Interviewer: The target is the flagellar protein FliT from Sulfuricella: MSSAELIEQYDAIWRLTQKMLEAANQAEWDRLIELVQVRAALTDTLMKQENEDLWAREEQFRKGELIHKTLSADKEIKMLTEAWKGELQEILGSIGAEKKLLKAYETP

The starting design is an 84-residue minibinder: DDEESSSSKEIKALRKAAESGDLDDETVAKALRNKDKFKDIFKAIFADDMELFARLMSSGDDDSEEIREELEEWQDDMLDVLLD

Backbone model:
């Protein structure tokens, strides 16, 4: 796979990450899960096919830029997700719901 | 409307149960499943970030110290999430 094609895949990962951030901002957690799975498959494919040894300097800078943006967006997604999980945990703890969660583990 | 996130509705229902003191088993079961989903989300994102960071480092550019520091902080937080 050429370095230009690999850069296009890094760009696709970044664009998918933007959609993930949008889902997190809108509290669309089921959509976020779907997007995360799609991105994980894309990332896995990219890492198996990438051969980095002969990239031009401009391509290396572009790759680094795209990775930087993706990691920065992932940090924001993490913060949004942790805030939501923390709110859920706080509500469950205040009701004593953790005791009832043992009964609810039996799902179809 | 079918595509609207059911997680937001589950949080609203759980908050309502907390205010009334009446805990609905169905609402609690959904909340637990959502908690497990967040573990899966964090695990997948962290795995991607480790791969991306490794690619950045393998290019021979160590000026990514800001990225490394952010990733190390993320790694510590992800361990806490996975252990919860």
């Amino acid at each position: 796979m050429s370095s230009a094609e690999l850069i296009e895949q890094y760009d696709a990962i970044w664009r998918l990450t933007q959609k993930m951030l949008e889902a997190a901002n809108q509290a669309e957690w089921d959509r976020l899960i779907e997007l995360v799975q799609v991105r994980a498959a894309l990332t896995d494919t990219l890492m198996k096919q990438e051969n980095e040894d002969l990239w031009a300097r401009e391509e290396q800078f572009r790759k680094g830029e795209l990775i930087h943006k993706t990691l920065s967006a992932d940090k924001e997604i993490k913060m949004l997700t942790e805030a939501w999980k923390g709110e859920l945990q706080e509500i469950l703890g205040s009701i004593g719901a953790e005791k009832k969660l043992l009964k609810a583990y039996e799902t179809p | 409307d079918d595509e609207e996130s059911s997680s937001s509705k589950e949080i609203k229902a759980l908050r309502k149960a907390a205010e009334s003191g009446d805990l609905d088993d169905e609402t609690v079961a959904k909340a637990l499943r959502n908690k497990d989903k967040f573990k899966d989300i964090f695990k997948a994102i962290f795995a991607d970030d480790m791969e991306l960071f490794a690619r950045l480092m393998s290019s021979g550019d160590d000026d990514s110290e800001e990225i490394r520091e952010e990733l190390e902080e993320w790694q510590d937080d992800m361990l806490d999430v996975l252990l919860d």

Where does it sit?

Designer: Its second helix lies along FliT's helices, covering hydrophobic residues such as Met20, Val36, Ile67 and Trp84, among charged ones such as Asp30, Arg39 and Lys78. All structures and outcomes here come from computation, not experiment. Three-letter names denote target residues; binder residues are spelled out.

Interviewer: The best design so far is our template. Any binding benefit from alanine 17 to leucine and alanine 29 to phenylalanine? Neither alanine steadily touches FliT.

Designer: None. The pair is a major predicted liability, leaving no reliable bound arrangement. Contacts don't explain it; the added bulk may disturb the binder's fold.

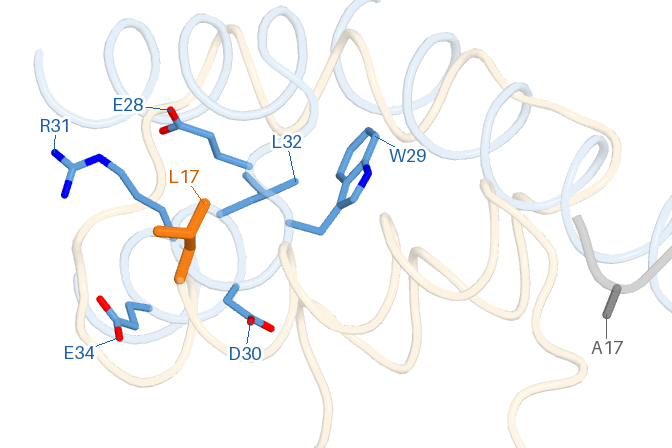
Alanine 17 to leucine, overlaid on the template's pose near Trp29 and Asp30, with the old side chain gray, the new orange and target residues blue. Here and below, any dashes link polar atoms that lie close in one sampled model; the discussion ignores those that don't recur across predictions.

Interviewer: What happens with lysine 37 to proline and aspartate 77 to asparagine? The originals form salt bridges with Asp30 and Lys78, respectively.

Designer: Predicted binding gets much weaker, and the binder's placement becomes uncertain. Both charges disappear, and proline probably disrupts the second helix.

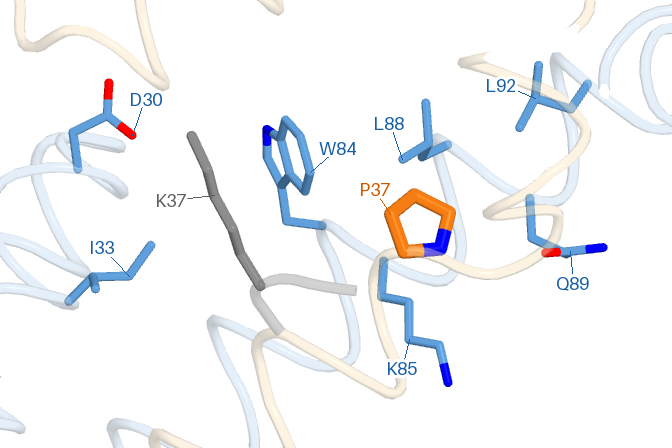
Lysine 37 to proline, overlaid on the template's pose near Asp30 and Ile33.

Interviewer: Does lysine 35 to leucine with phenylalanine 38 to asparagine make a weaker or stronger partner? The lysine grazes Leu88 and Gln89; the phenylalanine rests against Thr81, Trp84 and Lys85.

Designer: Stronger, the prediction says, so this becomes the template. Leucine meets Leu88 and Leu92, while asparagine hydrogen-bonds to Thr81's backbone and still touches Trp84 and Lys85. The binder shifts, moving its isoleucine 11 from Trp84 to Gln89 and Leu92. Either the hydrophobic packing or the hydrogen bond could be responsible.

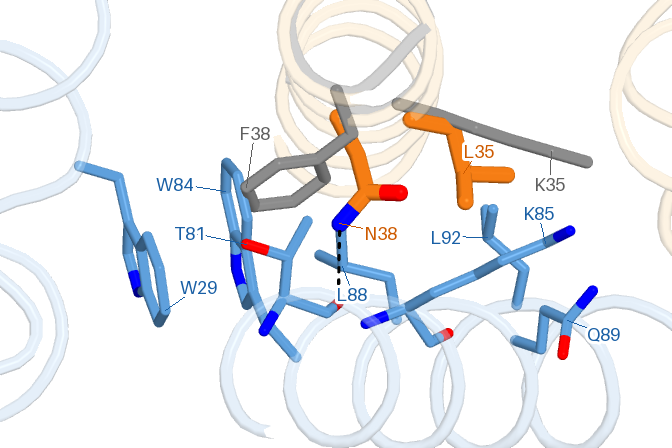
Phenylalanine 38 to asparagine and lysine 35 to leucine, with Thr81, Trp84, Leu88 and Leu92.

Interviewer: Any benefit from serine 7 to valine and isoleucine 45 to phenylalanine? The serine skims Gln89 and Gly93; the isoleucine sits among Met20, Val36, Asp74 and Ile77.

Designer: None; modelled binding is far worse. Valine finds Trp29, phenylalanine trades Ile77 for Arg39, and the pose moves. The ring may be too large for that pocket.

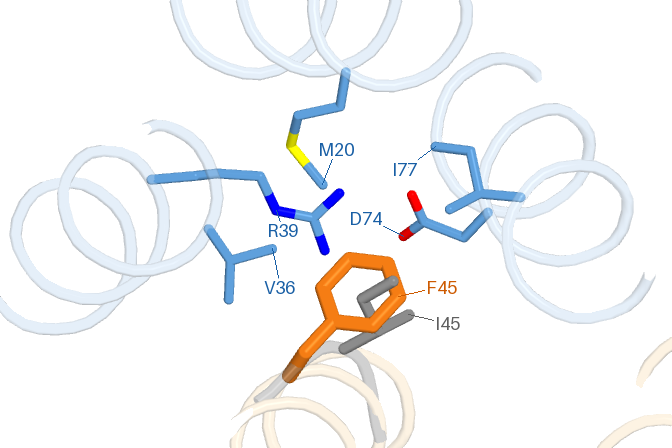
Isoleucine 45 to phenylalanine, with Met20, Val36, Arg39 and Ile77.

Interviewer: What happens with asparagine 38 to isoleucine and aspartate 49 to phenylalanine? The asparagine bonds to Thr81; the aspartate pairs with Arg39 and touches Leu71 and Asp74.

Designer: Computed binding gets weaker. Both replacements keep similar neighbours, but the hydrogen bond and salt bridge vanish. That may outweigh any relief of repulsion from Asp74.

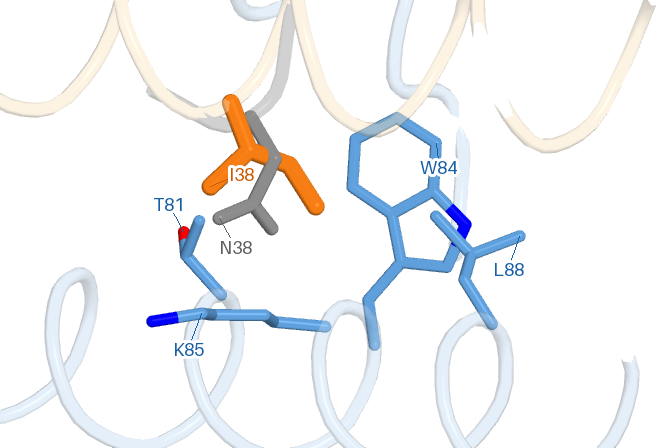
Asparagine 38 to isoleucine, with Thr81, Trp84 and Lys85.

Interviewer: Weaker or stronger with asparagine 38 to aspartate, again at Thr81, and arginine 55 to methionine? The arginine bonds to Met47's backbone and pairs with Glu50.

Designer: Much weaker, it appears from the model. Aspartate pairs with Lys85, and methionine lies against Tyr10, Leu46 and Met47. These seemingly cannot replace two backbone hydrogen bonds and the Glu50 bridge.

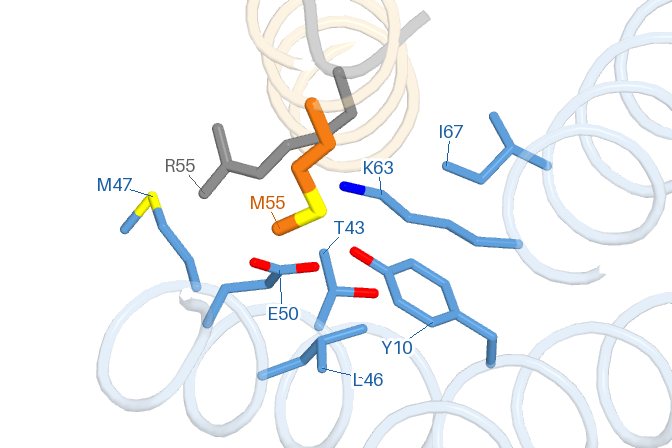
Arginine 55 to methionine, with Tyr10, Leu46, Met47 and Glu50.

Interviewer: Any benefit from glutamate 10 to aspartate and lysine 37 to arginine? The glutamate, in the first helix, touches Gly93, Gly96 and Ala97; the lysine meets Asp30 and Ile33.

Designer: No predicted benefit, no harm, so the template stays. Aspartate bridges to Lys100, and arginine keeps the lysine's contacts. Preserving both charges probably makes this tolerable.

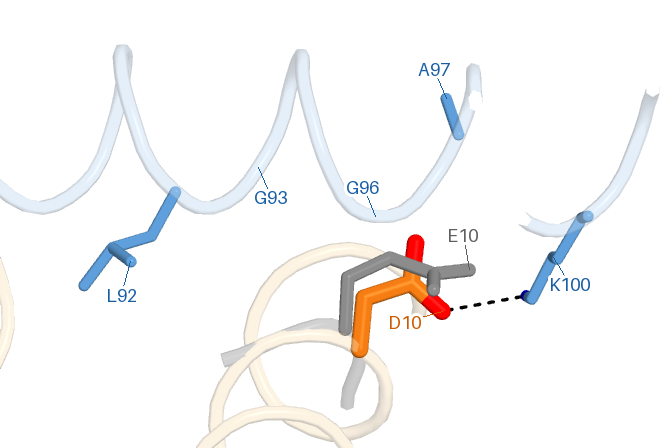
Glutamate 10 to aspartate, with Gly96 and Lys100.

Interviewer: What happens with asparagine 34 to tyrosine and lysine 37 to glutamate? The asparagine lies against Trp84 and Leu88, and the lysine is Asp30's partner.

Designer: Expected binding drops sharply, and the binder shifts. Tyrosine keeps the same neighbours, but glutamate puts a negative charge beside Asp30, probably turning attraction into repulsion.

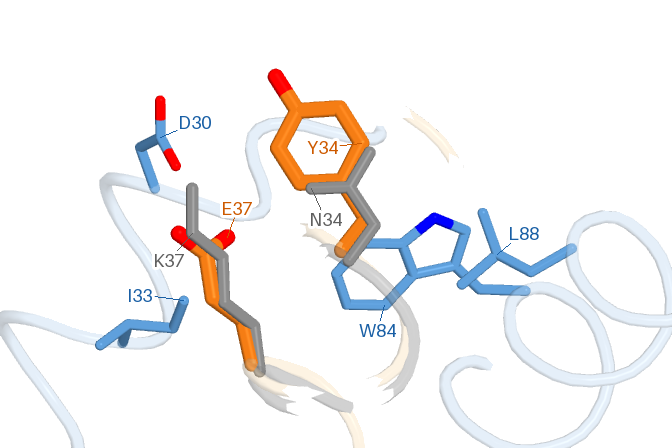
Asparagine 34 to tyrosine and lysine 37 to glutamate, with Asp30, Ile33, Trp84 and Leu88.

Interviewer: Is the mutant with isoleucine 45 to glutamine and leucine 52 to threonine weaker or stronger? The isoleucine occupies the Met20 pocket; the leucine contacts Ile67, Thr70 and Leu71.

Designer: Far weaker by prediction, with no dependable pose. Polar side chains probably suit these two largely hydrophobic patches poorly.

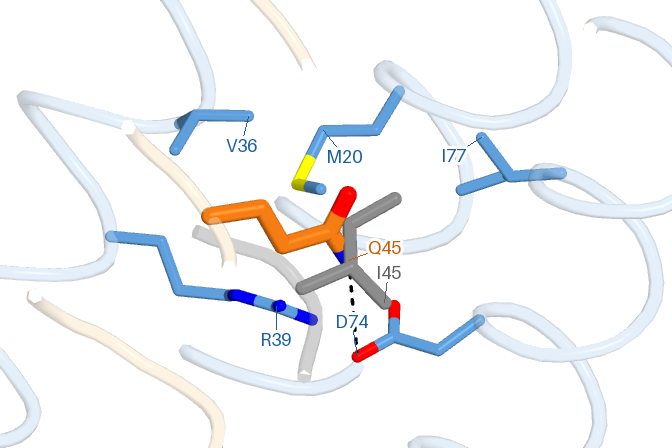
Isoleucine 45 to glutamine, with Met20, Val36 and Ile77.

Interviewer: Any benefit from leucine 52 to glycine, at that Ile67 patch, and tryptophan 74 to glutamate? The tryptophan reaches Lys78 from the third helix.

Designer: None. It's a severe computed liability, with no convincing placement. Two large hydrophobic side chains are gone, and glycine may also loosen the helix.

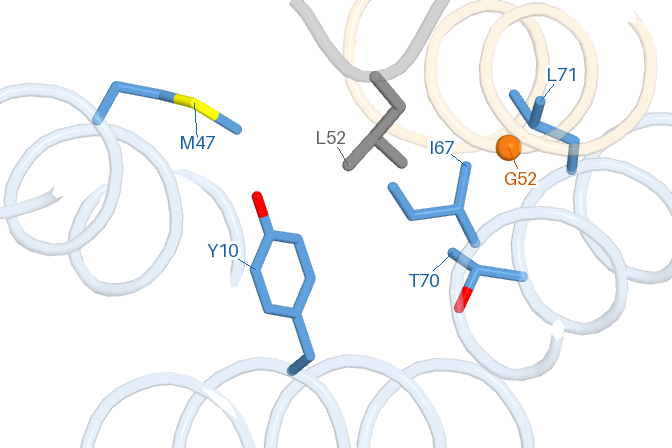
Leucine 52 to glycine, overlaid on the template's pose near Ile67, Thr70 and Leu71.

Interviewer: What happens with leucine 32 to tyrosine and leucine 52 to isoleucine? The first touches Leu92, the second Ile67, Thr70 and Leu71.

Designer: Predicted binding weakens. Tyrosine retains Leu92, but isoleucine reaches only Ile67, and the first helix's contacts rearrange. Shape may matter at position 52, since isoleucine branches closer to the backbone than leucine.

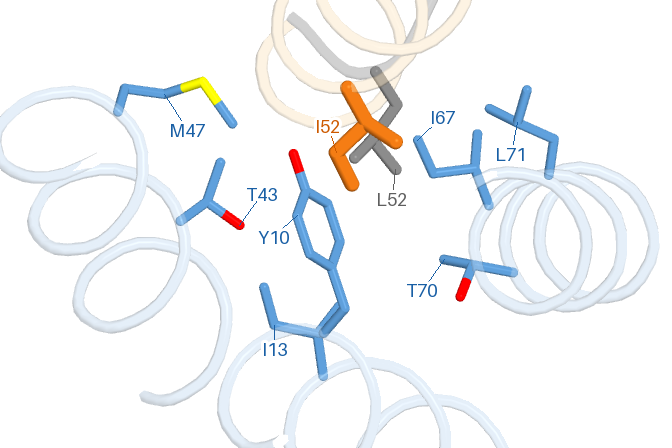
Leucine 52 to isoleucine, with Ile67, Thr70 and Leu71.

Interviewer: Weaker or stronger with lysine 37 to methionine and isoleucine 45 to tryptophan? Those are Asp30's partner and the occupant of the Met20 pocket.

Designer: Much weaker, as modelled. Methionine touches Asp30 and Ile33 without a salt bridge. Tryptophan spreads to Leu32 and Lys78 as the binder moves, so its extra reach may reflect crowding.

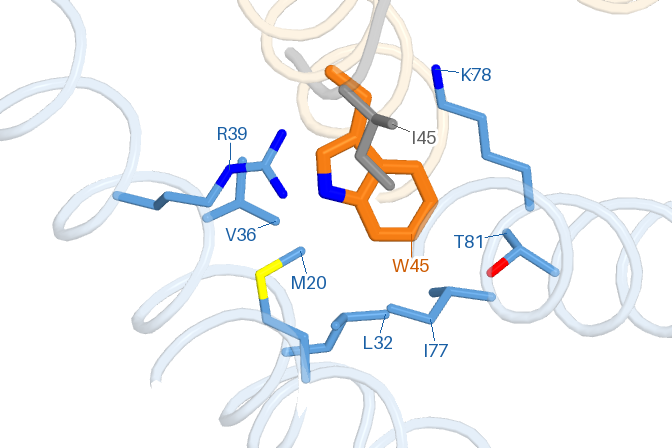
Isoleucine 45 to tryptophan, with Met20, Leu32, Val36 and Lys78.

Interviewer: Any benefit from lysine 37 to tryptophan, again at Asp30, and leucine 56 to asparagine? That leucine covers Ile67 and His68.

Designer: None; the predicted loss is large, and no trustworthy complex emerges. Giving up a salt bridge and hydrophobic cover together is the likely cause.

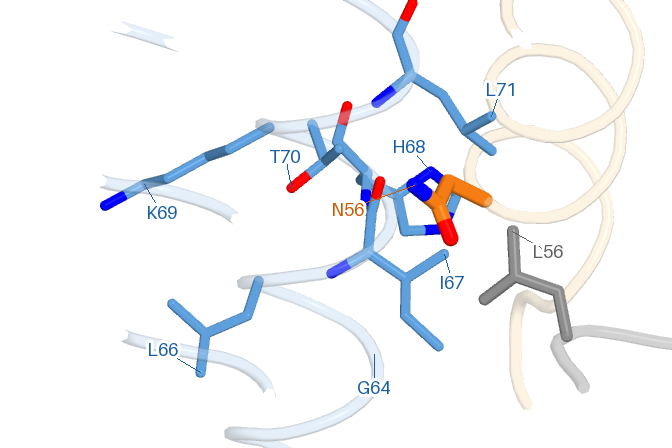
Leucine 56 to asparagine, overlaid on the template's pose near Ile67 and His68.

Interviewer: What happens with phenylalanine 42 to leucine and glutamate 51 to phenylalanine? Position 42 contacts Lys78, Thr81 and Glu82; position 51 touches Met47.

Designer: Nothing really; computed binding is roughly unchanged, and the template stays. Leucine keeps those neighbours, suggesting the ring is dispensable. The new phenylalanine adds Leu46 without evident net gain.

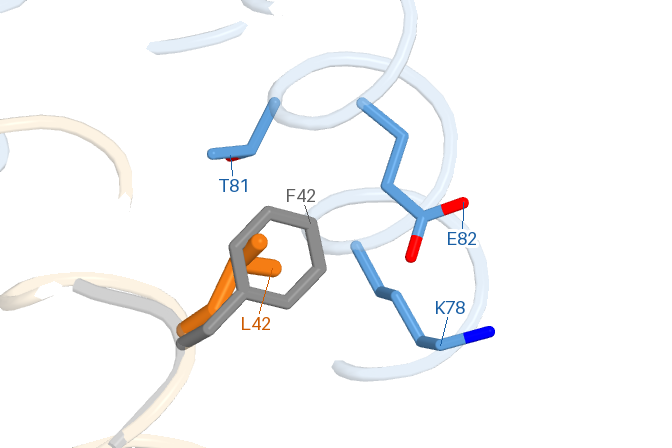
Phenylalanine 42 to leucine, with Lys78, Thr81 and Glu82.

Interviewer: Weaker or stronger with asparagine 38 to aspartate and aspartate 49 to arginine? The originals engage Thr81's backbone and Arg39, respectively.

Designer: Far weaker, the model suggests. Aspartate pairs with Lys85, and arginine bonds to Leu71's backbone, but both original links go. Aspartate's side chain cannot donate a hydrogen bond as asparagine's does, which may contribute.

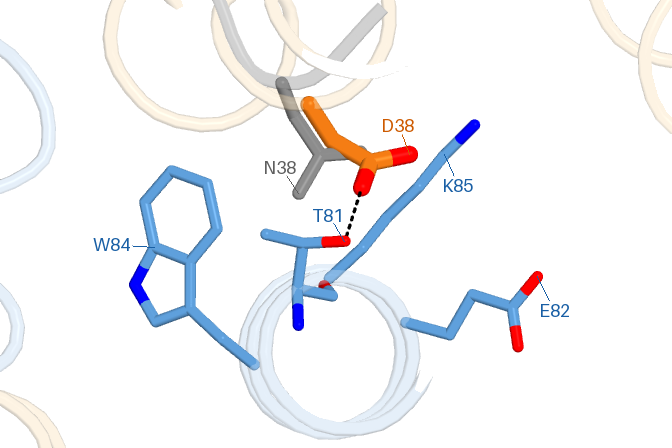
Asparagine 38 to aspartate, with Thr81, Trp84 and Lys85.

Interviewer: Any benefit from alanine 31 to glutamate and alanine 44 to aspartate? One sits against Leu92; the other just brushes Val36.

Designer: None. They're a heavy predicted liability, leaving the pose unresolved. Charges are probably costly so close to hydrophobic side chains.

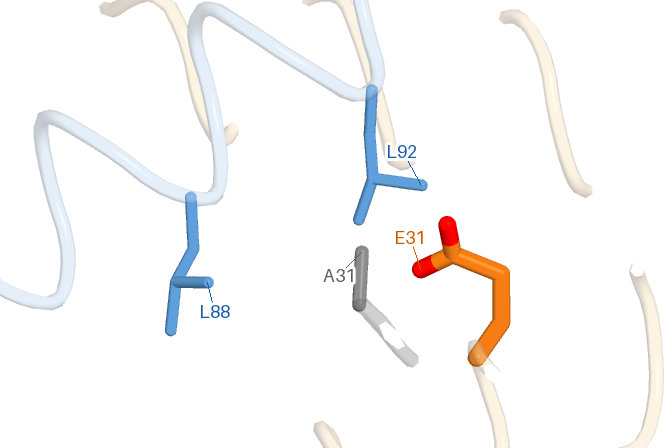
Alanine 31 to glutamate, overlaid on the template's pose near Leu88 and Leu92.

Interviewer: What happens with alanine 13 to valine and phenylalanine 42 to methionine? The alanine has no lasting target contact; the phenylalanine meets Lys78, Thr81 and Glu82.

Designer: Expected binding stays about level, so neither mutation carries forward. Valine also makes no steady contact, and methionine preserves the ring's neighbours, again suggesting latitude at 42.

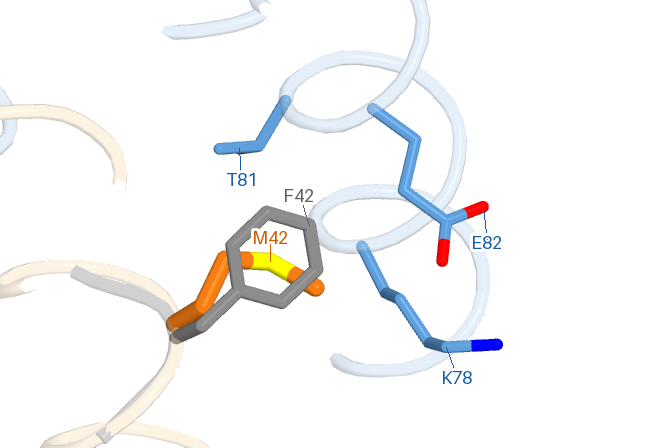
Phenylalanine 42 to methionine, with Lys78, Thr81 and Glu82.

Interviewer: Weaker or stronger with phenylalanine 53 to tyrosine and aspartate 84 to asparagine? The ring touches Leu71, and the terminal aspartate pairs with Lys85.

Designer: Stronger, by prediction, and both mutations are kept. Tyrosine still touches Leu71, while asparagine has no steady partner. The contacts don't explain the gain.

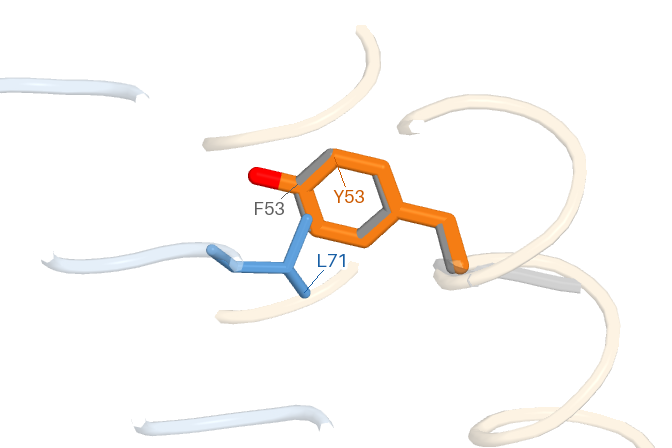
Phenylalanine 53 to tyrosine, with Leu71.

Interviewer: Which design is best overall?

Designer: That mutant, predicted to bind far better than the start. It carries lysine 35 to leucine, phenylalanine 38 to asparagine, phenylalanine 53 to tyrosine and aspartate 84 to asparagine: DDEESSSSKEIKALRKAAESGDLDDETVAKALRNLDKNKDIFKAIFADDMELYARLMSSGDDDSEEIREELEEWQDDMLDVLLN

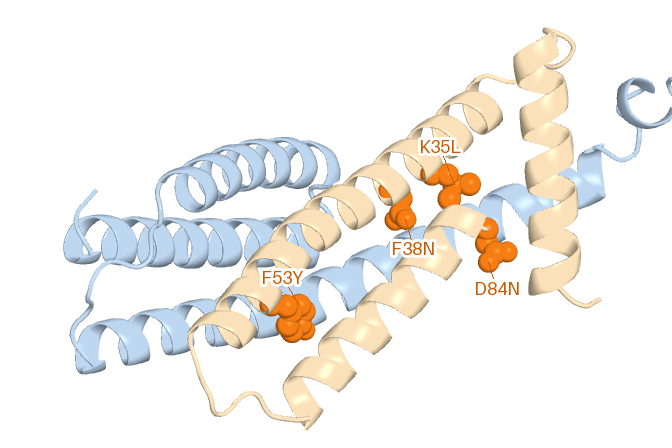
The final complex, with FliT pale blue, the binder pale orange and side chains that differ from the start as orange spheres.

Interviewer: So what does this target want from a binder?

Designer: The predictions favor a second helix with well-fitted hydrophobic side chains: leucine 35 against Leu88 and Leu92, isoleucine 45 in the Met20 pocket, and leucines 52 and 56 around Ile67. They also favor matched polar partners: a positive residue at 37 for Asp30, asparagine 38 for Thr81's backbone, aspartates 48 and 49 near Arg39, and arginine 55 for Met47 and Glu50. Position 42 accepts phenylalanine, leucine or methionine, and tyrosine 53 and asparagine 84 are favored together.

They argue against aromatic bulk at 45, small or polar replacements at 45, 52 and 56, acids at 31, 37, 38 and 44, and proline or glycine within that helix. Because the mutations come in pairs, each single-position preference remains an inference.